Nanobody mutations against a bacterial NERD domain-containing protein

This site poses a problem of mixed chemistry: greasy and aromatic side chains from helices and strands lie beside charged residues and a partly polar loop. A binder must cover the former while leaving the polar groups with partners or access to water. The target is a bacterial NERD domain-containing protein, and the binder is a nanobody. All structures and outcomes here come from computation, not from experiment.

Target sequence: MSELFKRDELKFKGRARQINSFLGLIRRRNITPTDIDGIIDYHGKAFIILEGKYGDAELPKGQKIALENLANAILESKRQVVVIIFRHHVHDINNDIIVSEQIVSDIYYKKKWETITAQKNVIEVIQMFENYCDMNNFKI

Starting nanobody: QVQLVESGGGLVQVGGSLRLSCVVSGSIDSLGKNGWYRQAPGKRREMVADIAVFNLKDYAGSVKGRFTISRDNAKKTSYLQMNNVKPEDTGVYYCRLLDEGVYWGQGTQVTVSS

Residues are numbered sequentially along each chain, not by an antibody scheme. Every mutation is in the nanobody, and each design is compared with the parent, the best design so far.

1. Q: V53 in CDR2 rests against target I107, Y109 and E114, and its backbone hydrogen-bonds to E114. What does V53A do?

A: The modelled interface deteriorates, and the parent stays. No reliable binding pose emerges, perhaps because alanine is too small to cover these strand residues.

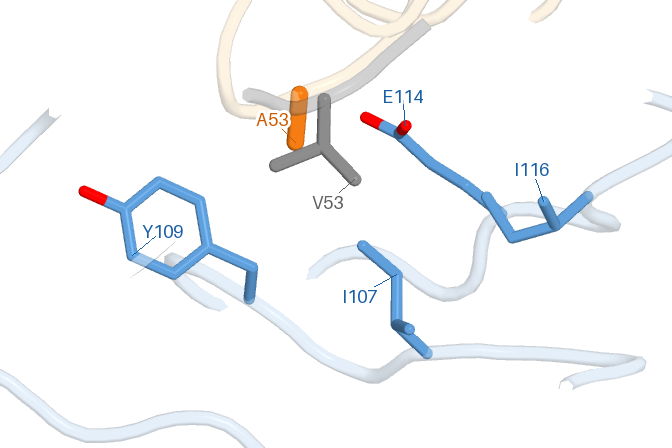
V53A near target I107, Y109, E114 and I116, with the old side chain gray, the new one orange and target residues blue. Here and below, any dashes link polar atoms that lie close in one sampled model; the description keeps to bonds found in a majority of the models.

2. Q: N55 in CDR2 only grazes target M128. How does N55L fare?

A: Predicted affinity falls sharply, and the model cannot place the nanobody with confidence. So faint a contact does not explain this; asparagine may support a loop shape that leucine adopts poorly. N55 stays.

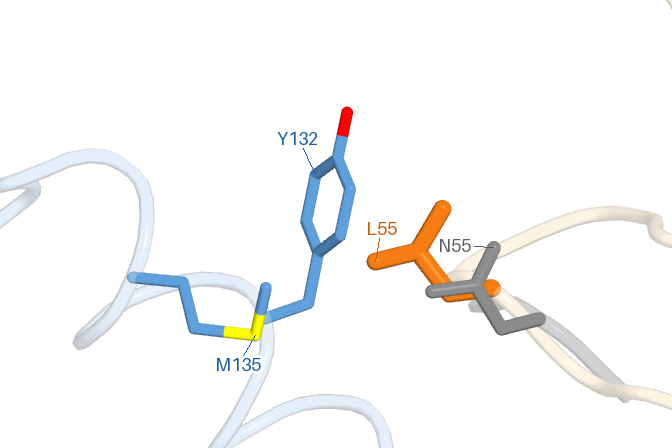
N55L near target Y132 and M135.

3. Q: In CDR2, F54 nestles among target V82, I107, Y109, M128, F129 and Y132, L56 meets I116, K120 and M128, and D58 touches A118 and hydrogen-bonds to T117. What follows from F54D/L56M/D58E?

A: The set is computed to be strongly unfavorable and is dropped. The pose becomes uncertain. A carboxylate in a hydrophobic pocket is a plausible cause, but this design cannot separate the mutations.

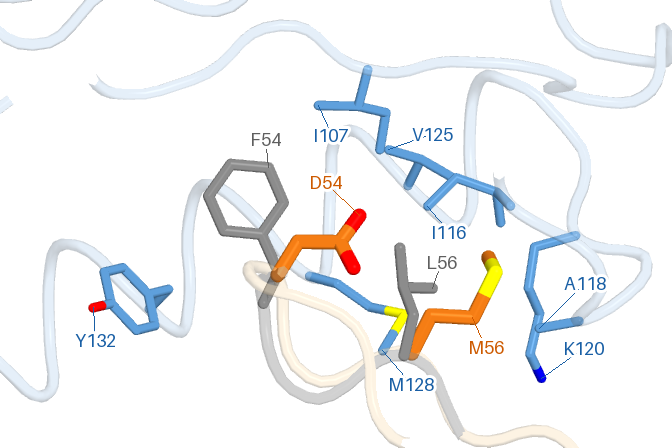
F54D and L56M, overlaid on the parent's pose, near target I107, I116, M128 and Y132.

4. Q: What about L56M alone, replacing the leucine that lies against target I116, K120 and M128?

A: Predicted affinity is essentially unchanged, so the parent stays. Methionine keeps those neighbors and also reaches A118 and V125. Its flexibility may offset the wider contact.

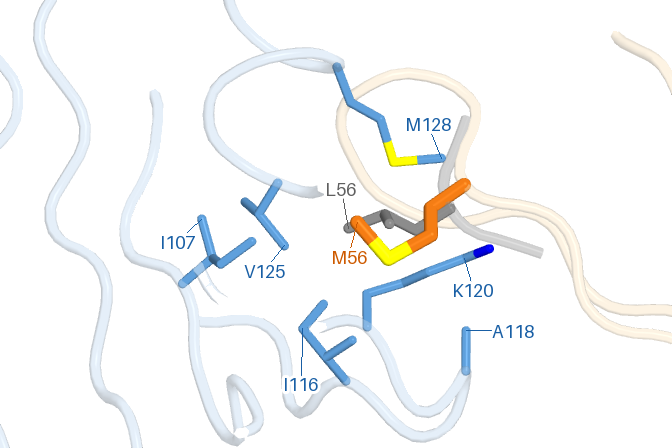
L56M near target I116, A118, K120, V125 and M128.

5. Q: L56 still contacts target I116, K120 and M128. What does L56I do?

A: The modelled interface improves, and this design becomes the parent. Isoleucine touches I116, V125 and M128 but leaves K120. Since methionine also reaches V125, the advantage probably lies in isoleucine's stiffer, beta-branched shape.

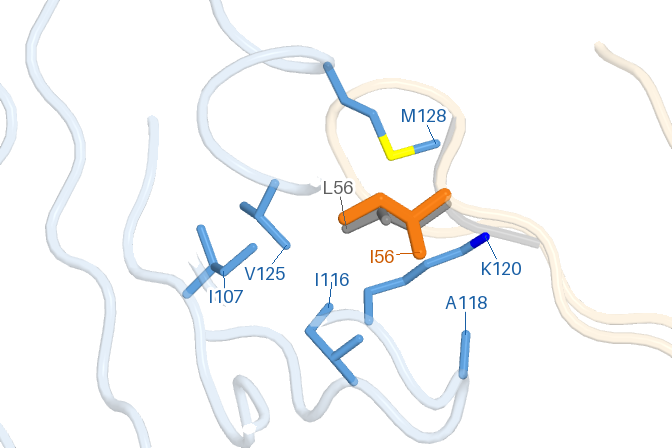
L56I near target I116, K120, V125 and M128.

6. Q: D29 in CDR1 has no lasting contact with the target. Does D29E matter?

A: It is computed to be about neutral and is not kept. Glutamate has the same charge and likewise finds no steady partner.

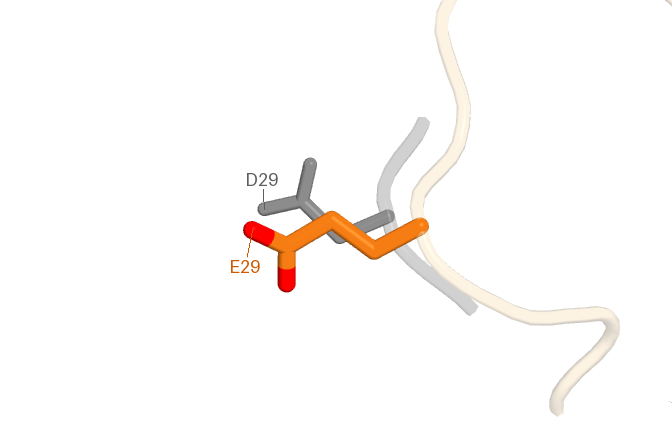
D29E, with no target residue close enough to draw.

7. Q: In CDR1, I28 makes no consistent target contact and S30 brushes target K112. What is the effect of I28L/S30T?

A: The modelled interface holds level, and the parent stays. Both swaps are conservative: L28 remains uninvolved, and T30 still only skims K112.

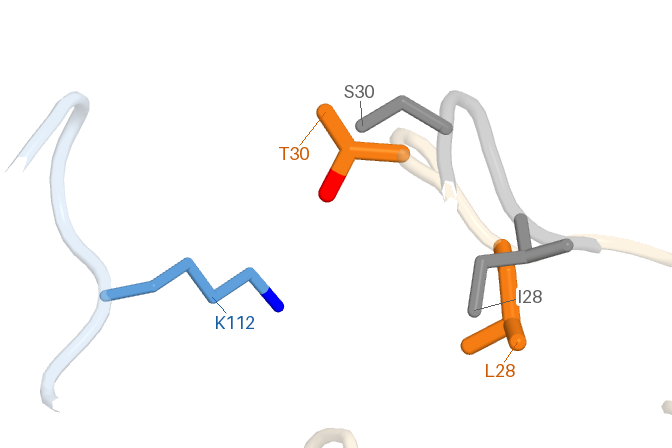
I28L and S30T, with target K112.

8. Q: In CDR2, D50 lightly touches target T117, and A52 lightly touches E114 and I116. How does D50S/A52Y fare?

A: The pair is expected to reduce affinity and is discarded. Y52 lies against I116 and hydrogen-bonds to T117, but S50 loses touch with the target and binder I56 loses I116. The ring may displace useful packing, though either mutation could be responsible.

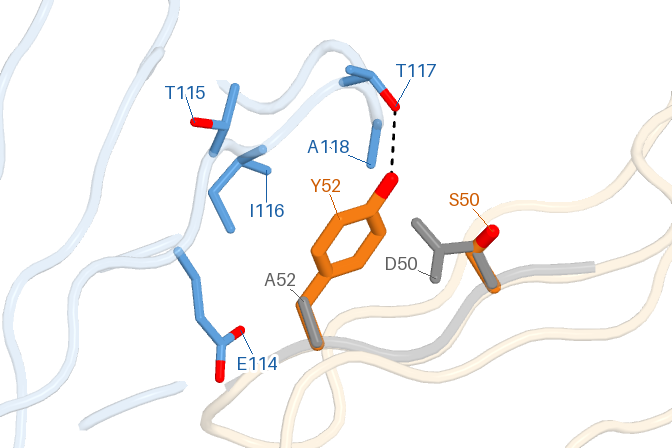
D50S and A52Y near target E114, I116 and T117.

9. Q: S30 brushes target K112, while N34, also in CDR1, has no steady partner on the target. What does S30T/N34M do?

A: Predicted affinity rises, giving a new parent. T30 forms a backbone hydrogen bond to K112, binder D50 gains a hydrogen bond to T117, and D99 in CDR3 adds packing to its salt bridge with K112. M34 makes no stable target contact. Because S30T brought no gain alongside I28L, methionine may help by settling the loops, but it is not tested alone.

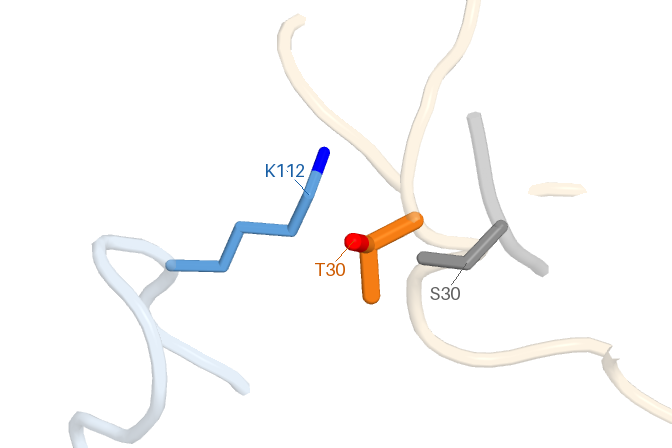
S30T beside target K112.

10. Q: F54 sits among target V82, Y109, M128, F129 and Y132. What happens with F54Y?

A: The modelled interface deteriorates badly, so phenylalanine stays. Tyrosine keeps the same neighbors, and binder T30 even picks up target K110. The likely cost is a hydroxyl buried in a tight, greasy pocket without a hydrogen-bond partner.

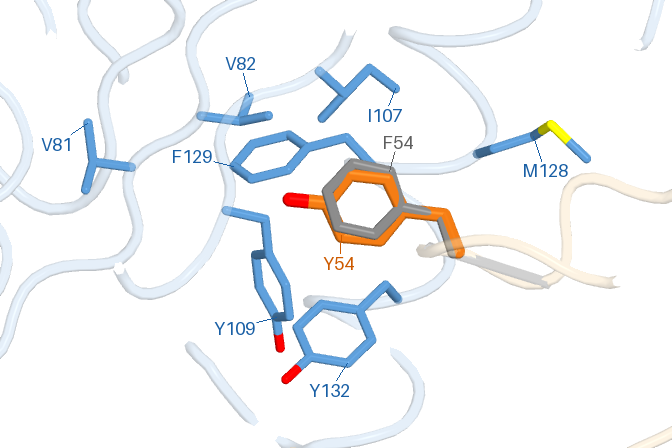
F54Y near target V82, Y109, M128, F129 and Y132.

11. Q: L31 in CDR1 grazes target E114, F54 occupies the hydrophobic pocket, and D58 hydrogen-bonds to T117 and touches A118. What comes of L31I/F54M/D58T?

A: The combination is expected to reduce affinity greatly and is dropped. No dependable pose is found. Losing the flat ring or the carboxylate could each matter, but no single mutation can be blamed.

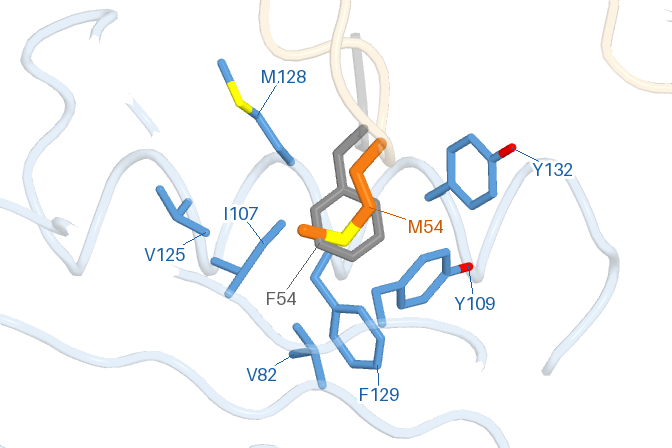
F54M near target V82, Y109, M128, F129 and Y132.

12. Q: I28 still lacks a regular target contact. What does I28L do by itself?

A: Predicted affinity stays about the same, and so does the parent. L28 does not engage the target either. The bond from binder D50 to target T117 disappears, suggesting that it is not decisive alone.

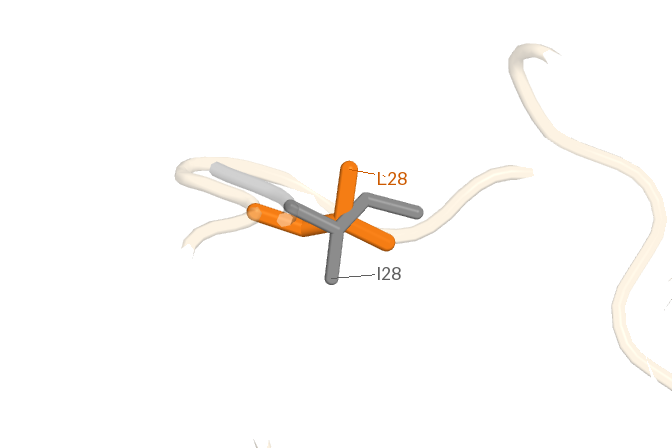
I28L, with no target residue within drawing range.

13. Q: Neither I28 and D29 in CDR1 nor V102 in CDR3 touches the target consistently. How does I28L/D29E/V102D fare?

A: It is computed to be favorable and becomes the parent. None of the new residues makes a steady contact, so contacts do not explain the gain. The earlier neutral results for I28L and D29E point toward V102D, but a joint effect remains possible.

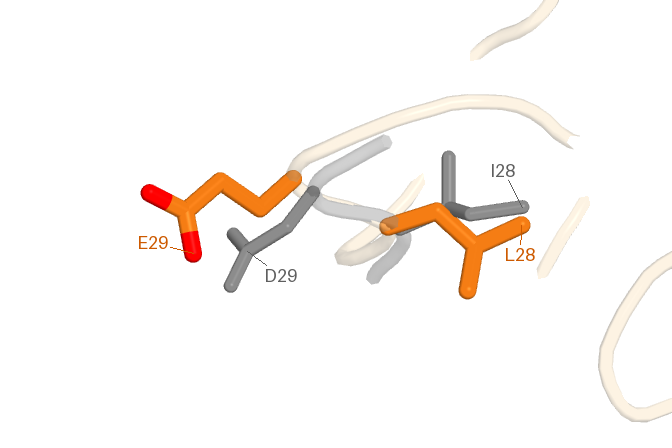
I28L and D29E, with no target residue near enough to show.

14. Q: D50 hydrogen-bonds to target T117. What is the effect of D50I?

A: Predicted affinity falls, and D50 stays. Isoleucine merely brushes T117, while the packing and salt bridge with target K112 pass from binder D99 to E100. A nonpolar side chain probably suits this polar spot poorly.

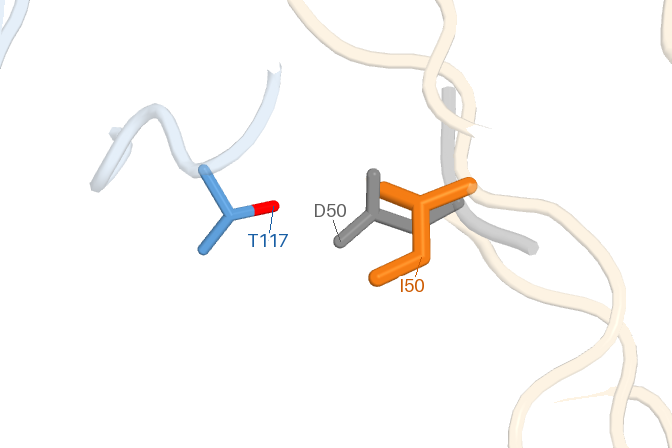
D50I beside target T117.

15. Q: V53 contacts target I107, Y109 and E114, with a backbone hydrogen bond to E114. What does V53Y do?

A: It is computed to be highly unfavorable and is not kept. Tyrosine preserves those contacts and binder K33 gains a backbone bond to E114, but the hydrogen bonds from T30 to K112 and from D50 to T117 are lost. The bulky ring probably shifts the nanobody; with the alanine result, this suggests a space sized for valine.

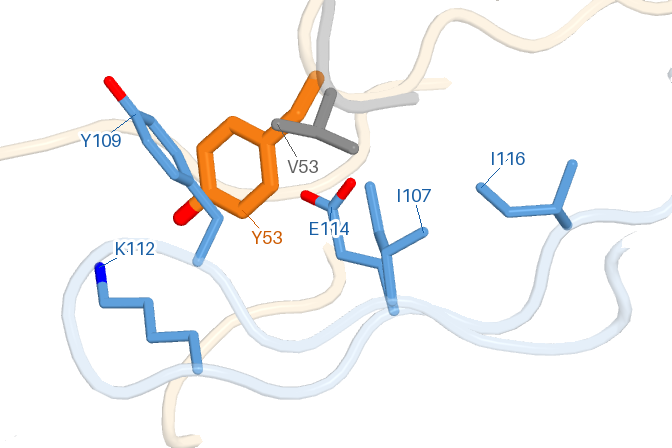
V53Y near target I107, Y109, K112, E114 and I116.

16. Q: K33 in CDR1 lies along target E114 and hydrogen-bonds to the backbone of T115. What follows from K33Y?

A: The modelled interface deteriorates severely, so lysine stays. Tyrosine hardly reaches E114 and makes no bond to T115, and binder D58 loses its bond to T117. Lysine's reach and positive charge probably suit this strand beside an acidic residue.

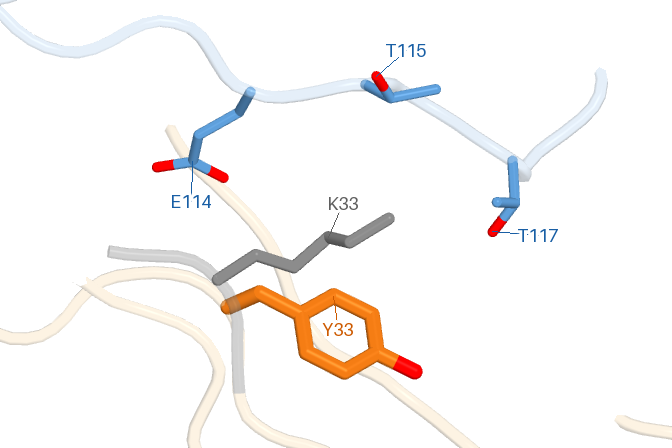
K33Y near target E114, T115 and T117.

17. Q: D50 remains hydrogen-bonded to target T117. How does D50G fare?

A: It is expected to reduce affinity, and the parent stands. Glycine makes no lasting target contact. As with isoleucine, losing the carboxylate may loosen the polar network around T117.

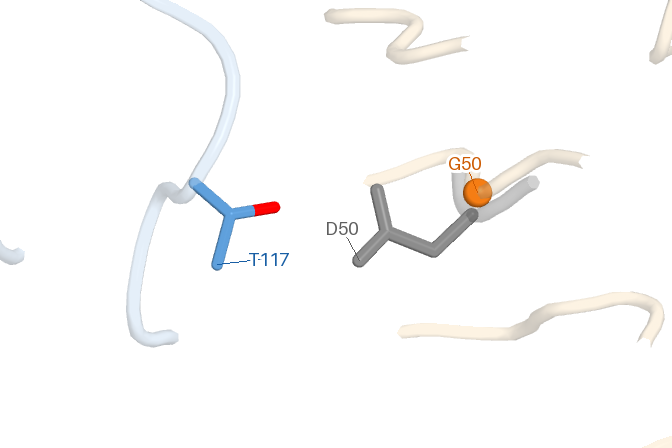
D50G beside target T117.

The best design overall is design 13, which carries I28L/D29E/S30T/N34M/L56I/V102D. Its predicted affinity is far higher than at the start, and its interface is modelled with confidence.

Final nanobody: QVQLVESGGGLVQVGGSLRLSCVVSGSLETLGKMGWYRQAPGKRREMVADIAVFNIKDYAGSVKGRFTISRDNAKKTSYLQMNNVKPEDTGVYYCRLLDEGDYWGQGTQVTVSS

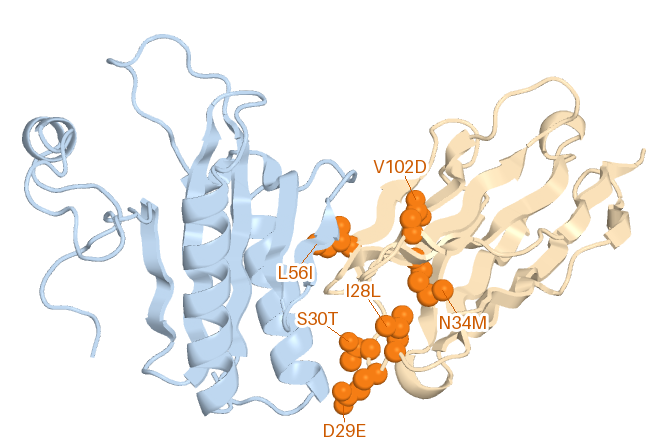
The final complex, with the target pale blue, the binder pale orange and side chains that differ from the start as orange spheres.

The predictions favor a hydrophobic core supplied by CDR2. Phenylalanine at binder position 54 fills the pocket of target V82, I107, Y109, M128, F129 and Y132. Valine at 53 fits against I107, Y109 and E114, and isoleucine at 56 covers I116, V125 and M128.

Around this core, they favor polar partners: binder K33 for target E114 and the T115 backbone, D50 and D58 for T117, and T30 and D99 for K112. Support for D58 and D99 rests mainly on their contacts, since neither is mutated alone. N55 is worth keeping despite its minimal contact, and M34 and D102 belong to favorable combinations without proven individual roles.

The predictions argue against a hydroxyl on the ring at 54, a much smaller or larger residue at 53, leucine at 55, tyrosine at 33 and removal of the carboxylate at 50. Here, close fit and matched polarity appear to matter more than additional contacts.